# Side-chain replacements in a minibinder against a MarR family regulator

The binder covered a mixed surface of helices and loops on its target, a DNA-binding transcriptional regulator of the MarR family. On one side, a target helix presented proline, alanine, leucine and valine, with an arginine at the edge. On the other lay a more polar loop carrying arginine, aspartate, methionine and serine.

Target sequence: MSRQDTPPGSSAAIGAALYGLATRAARRLPRDMSLTSAATLATLDRAGPRRITDLAAVEGVTQPAMTALVRVMEESGLVERRGDVSDKRVTLVCLTEAGASYVRTRRQAGVHAFERLIGQLTADEVEALVAALPALKHLAELESQDREGRKQGPGSRSAGSR

Starting binder, a helical protein of 78 residues: GAQEEENRKMEALYAEGQAVFDRINKLAQKLEDEEIMDESYDLANALFRAMAQAPNYEKMKEAFEKLKAILKEVEARQ

Structure prediction before any mutation:
């Protein structure tokens, strides 16, 4: 009876753990810029130049809000705007060398913070995490593909309104 | 039009708020004041959210004024 008290709902349990860890871990990063700004820079580092509309969709914010955020980052020297060669009406947001350096430094700080927490785990717990690395990497790849590739298809009212 | 002008006002206020936040963050780091760093960080995120999902200039102004008050306090400690 007590040994059955949590038969998995493994997807839900894993999802809750990842979500809880990610949201708490964000508070441990350097507090020198907002989470949305940092996420936008990381997207540019991973995916290369992007339109403001694409960045706004990825971050789930309005286009005017992303425009304002990009302007601030441009004034800070972290990004720059370039015209799209194929369509002069299109502006692409690109990392500068300073922006790319900032992203790498911030990523390293985030990794270091996790290493400190992992150093508090037992050897068996670390071994279990190592064994899970291929799955975690695959999940990260699936998430990246979903965010970048998702344009809404025909007739899409959100089915997830519950 | 009126929508474009309102967008420009929000963009300007956001940029001013980020400048204030950057200054607070620099001073608070020198003072090693974690509470100020946490409070100003939360307000900077609130400022952006007030613009970003359900645009509300009055909520943006509220967050901005709180940031300015923190800056004044931190500057007085110099």
């Amino acid at each position: 009876m007590s040994r059955q008290d949590t038969p998995p709902g493994s997807s839900a349990a894993i999802g809750a753990a990842l979500y809880g860890l990610a949201t708490r871990a964000a508070r441990r990063l350097p507090r020198d810029m907002s989470l949305t700004s940092a996420a936008t820079l990381a997207t540019l580092d991973r995916a290369g130049p992007r339109r403001i509309t694409d960045l706004a969709a990825v971050e789930g914010v309005t286009q005017p809000a992303m425009t304002a955020l990009v302007r601030v980052m441009e004034e800070s020297g972290l990004v720059e705007r370039r015209g799209d060669v194929s369509d002069k009406r299109v502006t692409l947001v690109c990392l500068t060398e300073a922006g790319a350096s900032y992203v790498r430094t911030r990523r390293q700080a985030g990794v270091h913070a996790f290493e400190r927490l992992i150093g508090q785990l037992t050897a068996d717990e670390v071994e279990a995490l190592v064994a899970a690395l291929p799955a975690l990497k695959h999940l990260a790849e699936l998430e990246s593909q979903d965010r970048e590739g998702r344009k809404q298809g025909p007739g899409s009212r959100s089915a997830g309104s519950r | 039009g009126a929508q474009e002008e309102e967008n420009r006002k929000m963009e300007a206020l956001y940029a001013e708020g980020q400048a204030v936040f950057d200054r607070i963050n620099k001073l608070a780091q020198k003072l090693e004041d974690e509470e100020i760093m946490d409070e100003s960080y939360d307000l900077a995120n609130a400022l952006f959210r007030a613009m970003a999902q359900a645009p509300n200039y009055e909520k943006m102004k509220e967050a901005f004024e709180k940031l300015k008050a923190i800056l004044k306090e931190v500057e007085a400690r110099q």

All structures and binding outcomes here were computational estimates, and none was measured.

At the start, binder helix 1 laid N7, E11, Y14 and Q18 along the target helix from P64 to V72. Binder helix 2 reached from target R31, which paired with its E34 and D38, to target T62, which hydrogen-bonded to its A52. Each trial was made from, and compared with, the best design up to that point, called the parent sequence.

## Trial 1: Y41->E and F48->L

Replacing Y41->E and F48->L in binder helix 2 greatly reduced predicted binding. Y41 had rested against target R31, M33, S34 and L35, and F48 against target T36, V61, A65 and L69. The variant could not be placed reliably. Lost aromatic surface was a plausible cause, although neither replacement could be blamed individually.

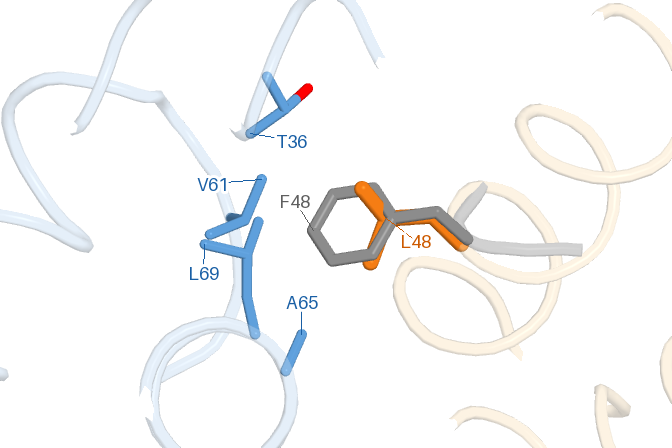
F48->L near target T36, V61, A65 and L69, with the variant overlaid on the earlier pose, the old side chain gray, the new one orange and target residues blue. Dashes in these pictures mark polar contacts in a single prediction; the discussion ignores those that don't recur across predictions.

## Trial 2: N7->F, Y41->L and F48->L

With N7->F, Y41->L and F48->L, predicted binding was sharply reduced. Binder N7, in helix 1, had touched target P64. Leucine kept both helix 2 positions hydrophobic, yet no trustworthy bound arrangement emerged, leaving no new contacts to interpret.

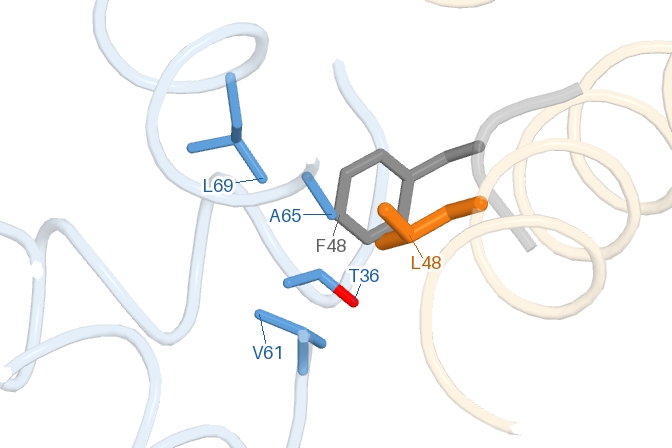
F48->L beside target T36, V61, A65 and L69.

## Trial 3: E34->Q

The replacement E34->Q left predicted binding essentially unchanged. The helix 2 glutamate had formed a salt bridge with target R31, whereas the neutral glutamine found no lasting partner, and binder Y14 also lost touch with target L69. That salt bridge appeared dispensable here. The starting design remained the parent sequence.

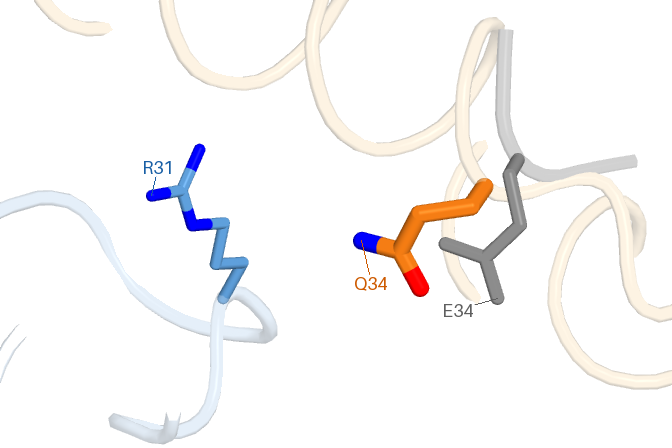
E34->Q beside target R31.

## Trial 4: F21->I and D38->Q

Together, F21->I and D38->Q greatly improved predicted binding. In binder helix 1, F21 had lain against target D32, while the smaller isoleucine only grazed target S34. In helix 2, Q38 exchanged the aspartate's salt bridge to target R31 for a hydrogen bond and leaned against target R27.

The binder also shifted. Its M10 and E11 gained target P64, and E11 traded target A68 for T67, while binder Y14 left target V72 and binder F48 left target T36. The benefit may have come from this reseating, but it could not be assigned to either replacement. Both were carried forward.

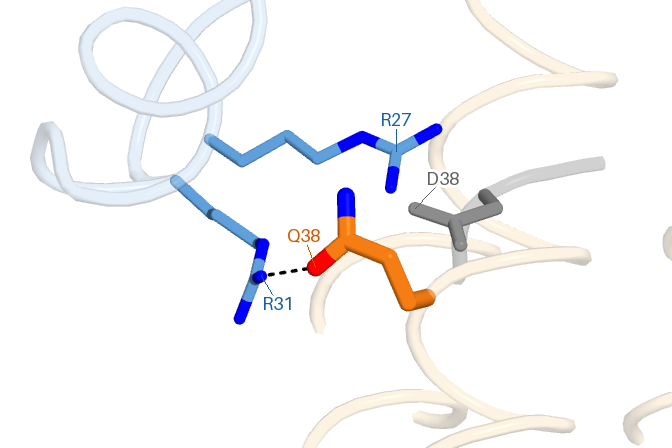
D38->Q with target R27 and R31, the old binder superimposed on the new pose.

## Trial 5: E11->V, Q38->D and R49->K

Predicted binding was strongly reduced by E11->V, Q38->D and R49->K. Binder E11 had touched target P64 and T67 and formed a salt bridge with target R71. Binder Q38 had engaged target R27 and R31, and binder R49 had hydrogen-bonded to the backbone of target E59. Valine cannot pair with arginine, and lysine has less reach than arginine, but without a dependable model of the complex these remained possible explanations only.

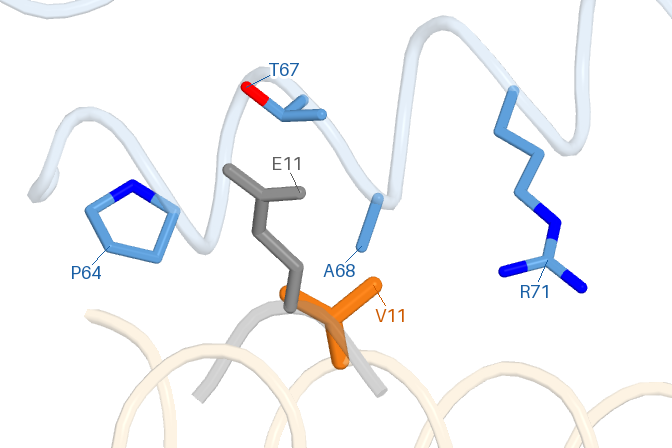
E11->V among target P64, T67, A68 and R71.

## Trial 6: Q53->M

After Q53->M, predicted binding was about the same. This helix 2 glutamine had hydrogen-bonded to the backbone of target G60, and methionine merely brushed target G60 and T62. The bond seemed to contribute little, and the replacement was not kept.

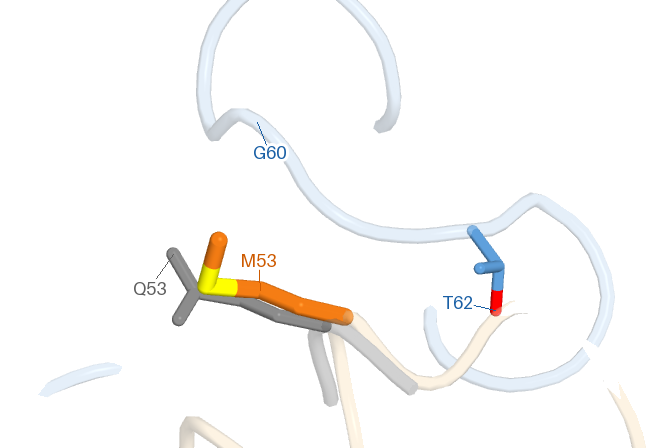
Q53->M next to target G60 and T62.

## Trial 7: F48->L

On its own, F48->L improved predicted binding and entered the parent sequence. In the reseated binder, the phenylalanine had lain against target S34, which leucine scarcely reached. The gains came elsewhere: binder Q18 acquired a hydrogen bond to target S34 and contact with target L69, and binder M37 met target R31, although binder M10 lost target P64.

A smaller side chain may have let its neighbours settle closer. Trials 1 and 2 had included the same leucine, but in an earlier parent sequence and alongside the loss of binder Y41.

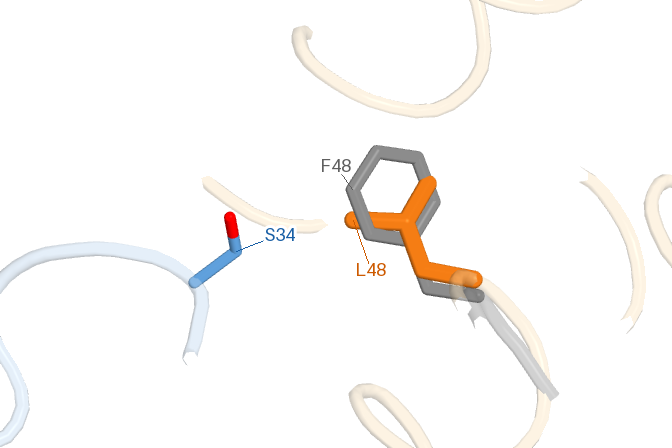
F48->L beside target S34.

## Trial 8: Q29->H

Q29->H made no appreciable difference to predicted binding and was not retained. The helix 1 glutamine had only skimmed target R31 and D32, and histidine made no persistent contact, consistent with a position at the fringe of the interface.

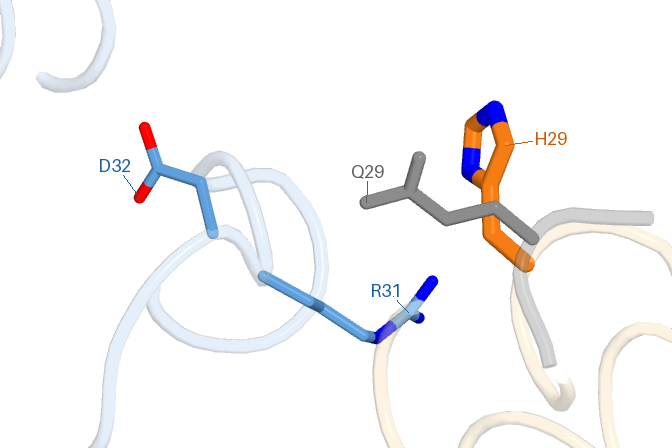
Q29->H near target R31 and D32.

## Trial 9: I70->L

The replacement I70->L greatly reduced predicted binding. I70 sat in binder helix 3 without any stable contact with the target, and the variant's placement was uncertain. The contacts did not explain this result, though the different branching of leucine might have disturbed the binder's own packing.

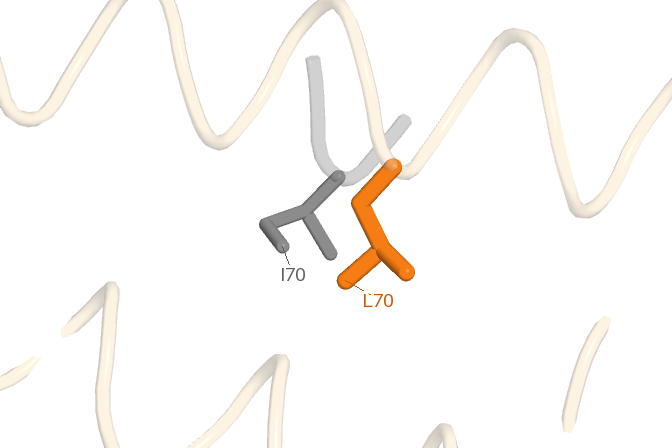
I70->L with the variant overlaid on the earlier pose and no target residue close enough to draw.

## Trial 10: Q18->M, Q38->D and Y41->L

Combining Q18->M, Q38->D and Y41->L reduced predicted binding severely. Binder Q18 had engaged target S34, L69 and V72, and binder Q38 target R27 and R31. Binder Y41 had lain against target R31 and L35 while hydrogen-bonding to the backbone of target M33.

The binder moved, and none of the new side chains held a steady contact. Its I21, M37 and N45 also lost their respective partners, target S34, R31 and L35. So broad a disruption could not be traced to one replacement.

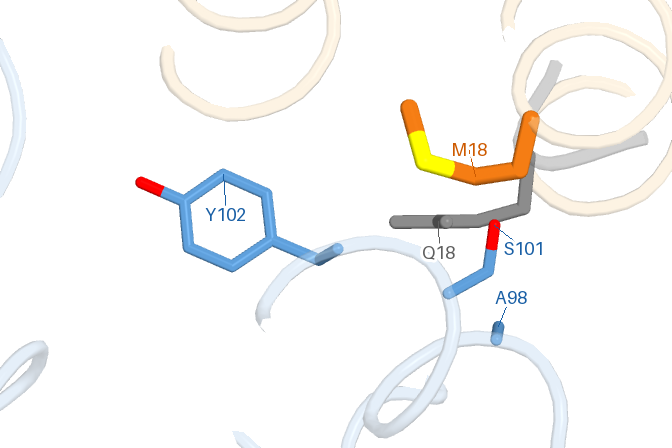
Q18->M with target A98, S101 and Y102, the old binder superimposed on the new pose.

## Trial 11: Y41->L

Made alone, Y41->L reduced predicted binding. Leucine still touched target R31 but gave up target L35 and the hydrogen bond to the target M33 backbone. Helix 1 was affected too: binder Y14 and Q18 lost target L69 and binder I21 lost target S34, although binder M10 regained target P64. The long aromatic side chain probably helped seat both helices in a way leucine could not.

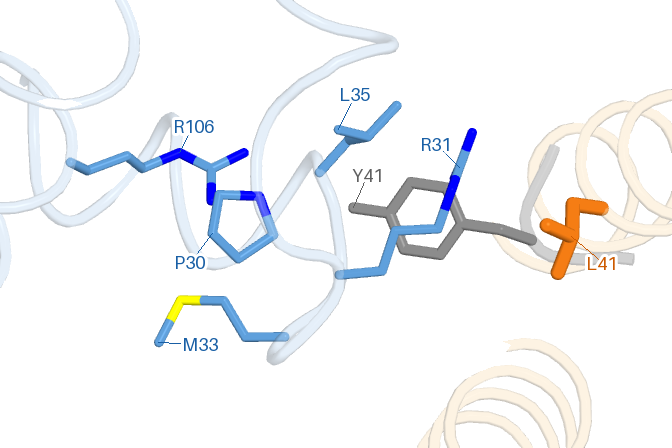
Y41->L among target P30, R31, M33, L35 and R106.

## Trial 12: E34->L

Predicted binding was greatly reduced with E34->L. The salt bridge to target R31 disappeared, binder Q18 lost target S34 and L69, and binder I21 lost target S34. Binder M10 gained target P64, and binder N25 bonded to the target R31 backbone.

Glutamine had removed the same salt bridge harmlessly in trial 3, so charge alone was an incomplete explanation. The position may have needed a polar side chain, or this later parent sequence may have depended more on the bridge.

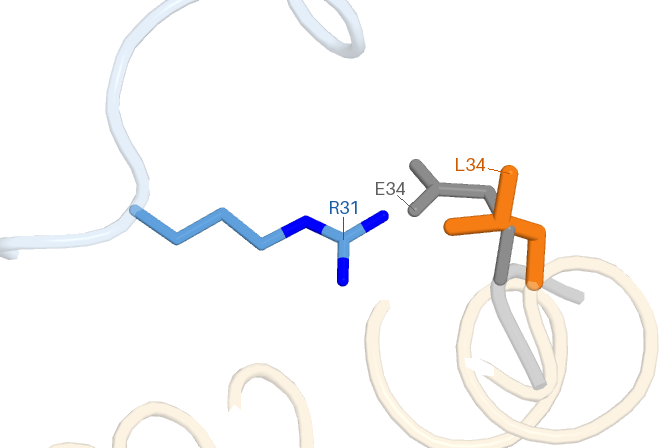
E34->L beside target R31.

## Trial 13: Q38->D and Y41->L

The pair Q38->D and Y41->L reduced predicted binding. Binder D38 kept contact with target R27 and formed a salt bridge with target R31, while binder L41 retained only target R31. Binder N25 bonded to that arginine's backbone, but binder Q18 and I21 lost target S34, and Q18 also lost target L69. The outcome resembled that of Y41->L alone, suggesting that the salt bridge could not make up for the tyrosine.

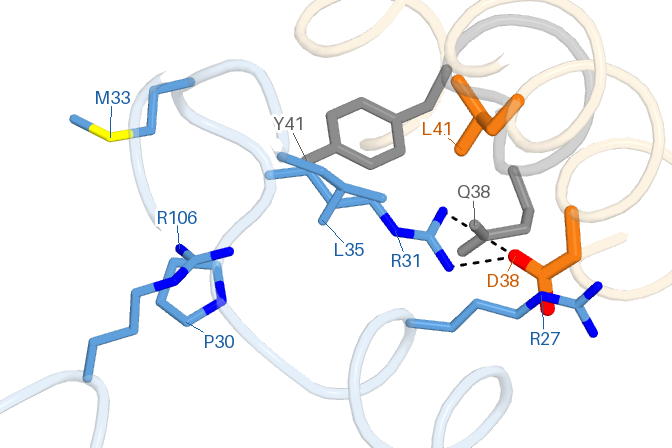
Y41->L and Q38->D with target R27, R31, M33 and L35.

## Trial 14: Q18->M, M37->K and Q38->D

With Q18->M, M37->K and Q38->D, predicted binding was improved, and all three were carried forward. Binder M18 gave up the hydrogen bond to target S34 but stayed against target L69 and V72, natural partners for methionine. At binder position 37, side-chain packing against target R31 gave way to a backbone hydrogen bond. Binder D38 formed salt bridges with target R27 and R31, while binder Y41 lost its bond to target M33.

An acid between arginines was chemically attractive, but its share of the gain was not isolated. Unlike trial 10, which also contained Q18->M and Q38->D, this variant kept binder Y41 and added K37.

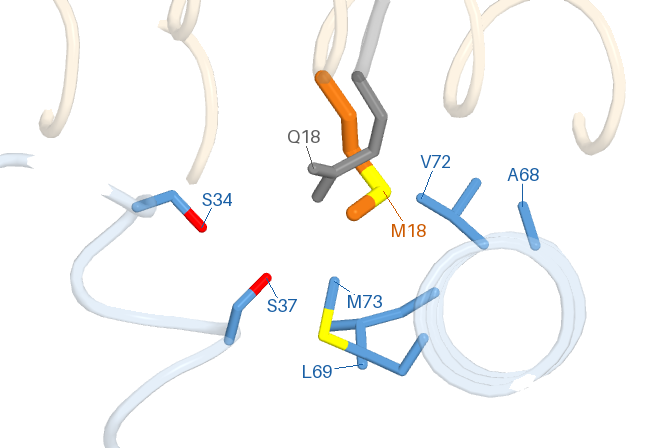
Q18->M near target S34, S37, L69 and V72.

## Trial 15: M18->E

M18->E left predicted binding effectively unchanged, so methionine stayed. Glutamate kept target L69, lost target V72 and hydrogen-bonded to target S34 and S37. Lying between hydrophobic side chains and serine hydroxyls, this binder position could apparently trade one kind of interaction for the other.

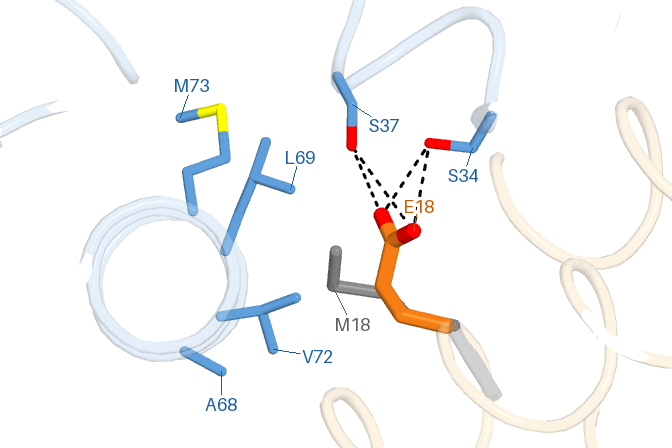
M18->E near target S34, S37, L69 and V72.

## Trial 16: M10->D, K37->E and A52->T

The replacements M10->D, K37->E and A52->T sharply reduced predicted binding. Binder D10 still touched target P64, and binder E37 kept its backbone bond to target R31. Binder T52 preserved the contact with target V61 and hydrogen bonding to target T62, and added target A65. The contacts thus offered no clear explanation. Added negative charge or crowding by the branched threonine could have contributed.

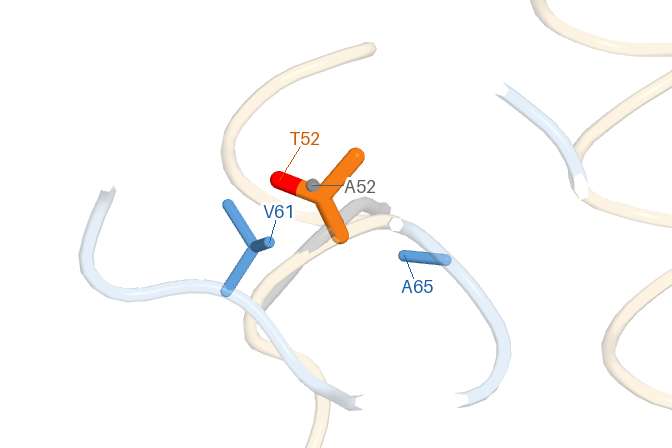
A52->T beside target V61 and A65.

## Trial 17: N7->D, M18->K and Y41->L

Following N7->D, M18->K and Y41->L, predicted binding was greatly reduced. Binder D7 stayed against target P64, but binder K18 lost target L69 and only grazed target S34, S37 and V72, and binder L41 lost target L35. Binder I21, K37 and N45 also lost interactions, despite new polar ones from binder N25, D42 and R49. Y41->L had already proved costly alone, and a lysine beside a hydrophobic patch may have added to the penalty.

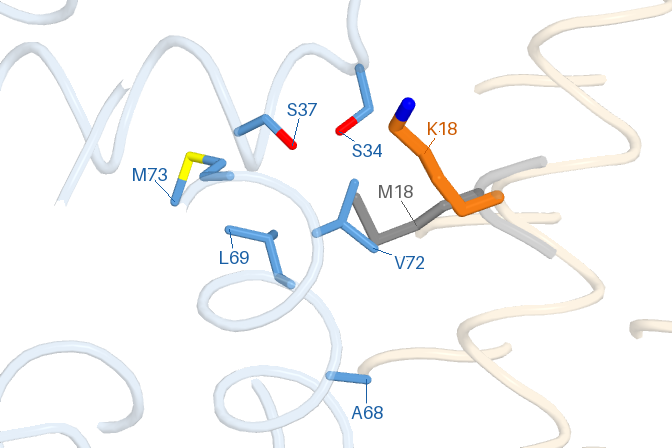
M18->K near target S34, S37, L69 and V72.

## Trial 18: Y14->H, D42->W and R49->A

Introducing Y14->H, D42->W and R49->A strongly reduced predicted binding. In helix 1, histidine kept target A65 and A68 but lacked the tyrosine's contact with target L69. In helix 2, tryptophan exchanged a salt bridge with target R27 for packing against target A26, R27 and L35. Binder A49 could not bond to the target E59 backbone, and binder Q53 let go of target G60. The added bulk apparently did not compensate for these combined losses.

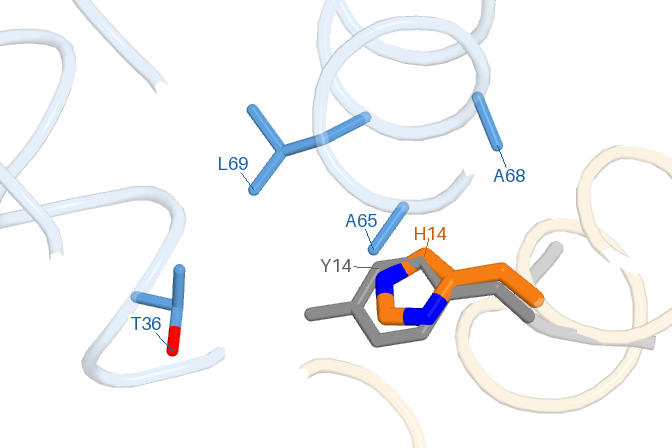
Y14->H among target T36, A65, A68 and L69.

## Trial 19: Y14->M and N45->F

With Y14->M and N45->F, predicted binding was heavily reduced. Like histidine, methionine kept target A65 and A68 but missed target L69. In helix 2, N45 had touched target L35 and hydrogen-bonded to its backbone, whereas phenylalanine, unable to make that bond, lay against target M33 and S34. Binder I21, K37 and D38 lost contacts too, although binder R49 gained a bond to target T36. Either replacement could have been responsible.

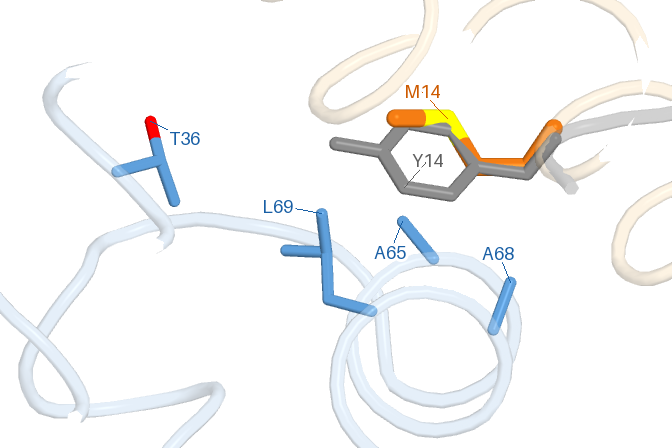
Y14->M among target T36, A65, A68 and L69.

## The design carrying Q18->M, F21->I, M37->K and F48->L

The best design came from trial 14, with a confidently modelled interface and predicted binding greatly improved over the start. Binder position 38 had passed through glutamine and returned to aspartate.

Final sequence: GAQEEENRKMEALYAEGMAVIDRINKLAQKLEDEEIKDESYDLANALLRAMAQAPNYEKMKEAFEKLKAILKEVEARQ

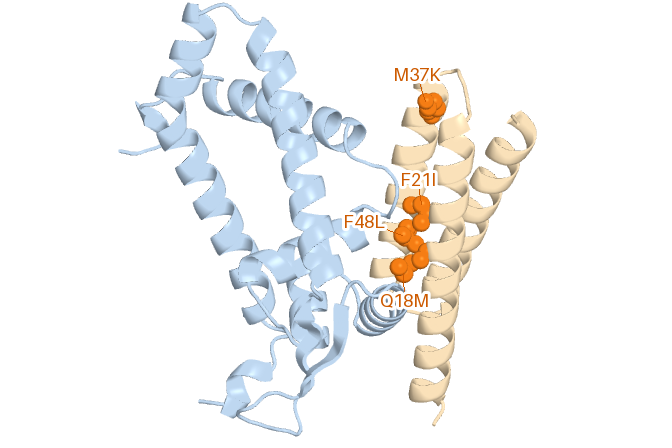
The final complex, with the target pale blue, the binder pale orange and side chains that differ from the start as orange spheres.

Along the target's hydrophobic helix, the predictions favored a binder with Y14 reaching target L69, E11 pairing with target R71, and methionine or glutamate at position 18. Around target R27, R31 and L35, they favored an aromatic Y41, acidic D38 and D42, and a hydrogen-bonding N45 on the binder. Against the target loop near E59 to T62, the favored binder kept a long, basic R49 and a small A52. Among these, the evidence for keeping Y41 was the most direct, since most other positions changed only in combinations.

The predictions also favored the smaller leucine at binder position 48, while isoleucine at 21 arrived as part of a beneficial pair. They disfavored leucine at binder positions 34, 41 and 70, the last a warning that even a conservative replacement away from the interface could greatly reduce predicted binding.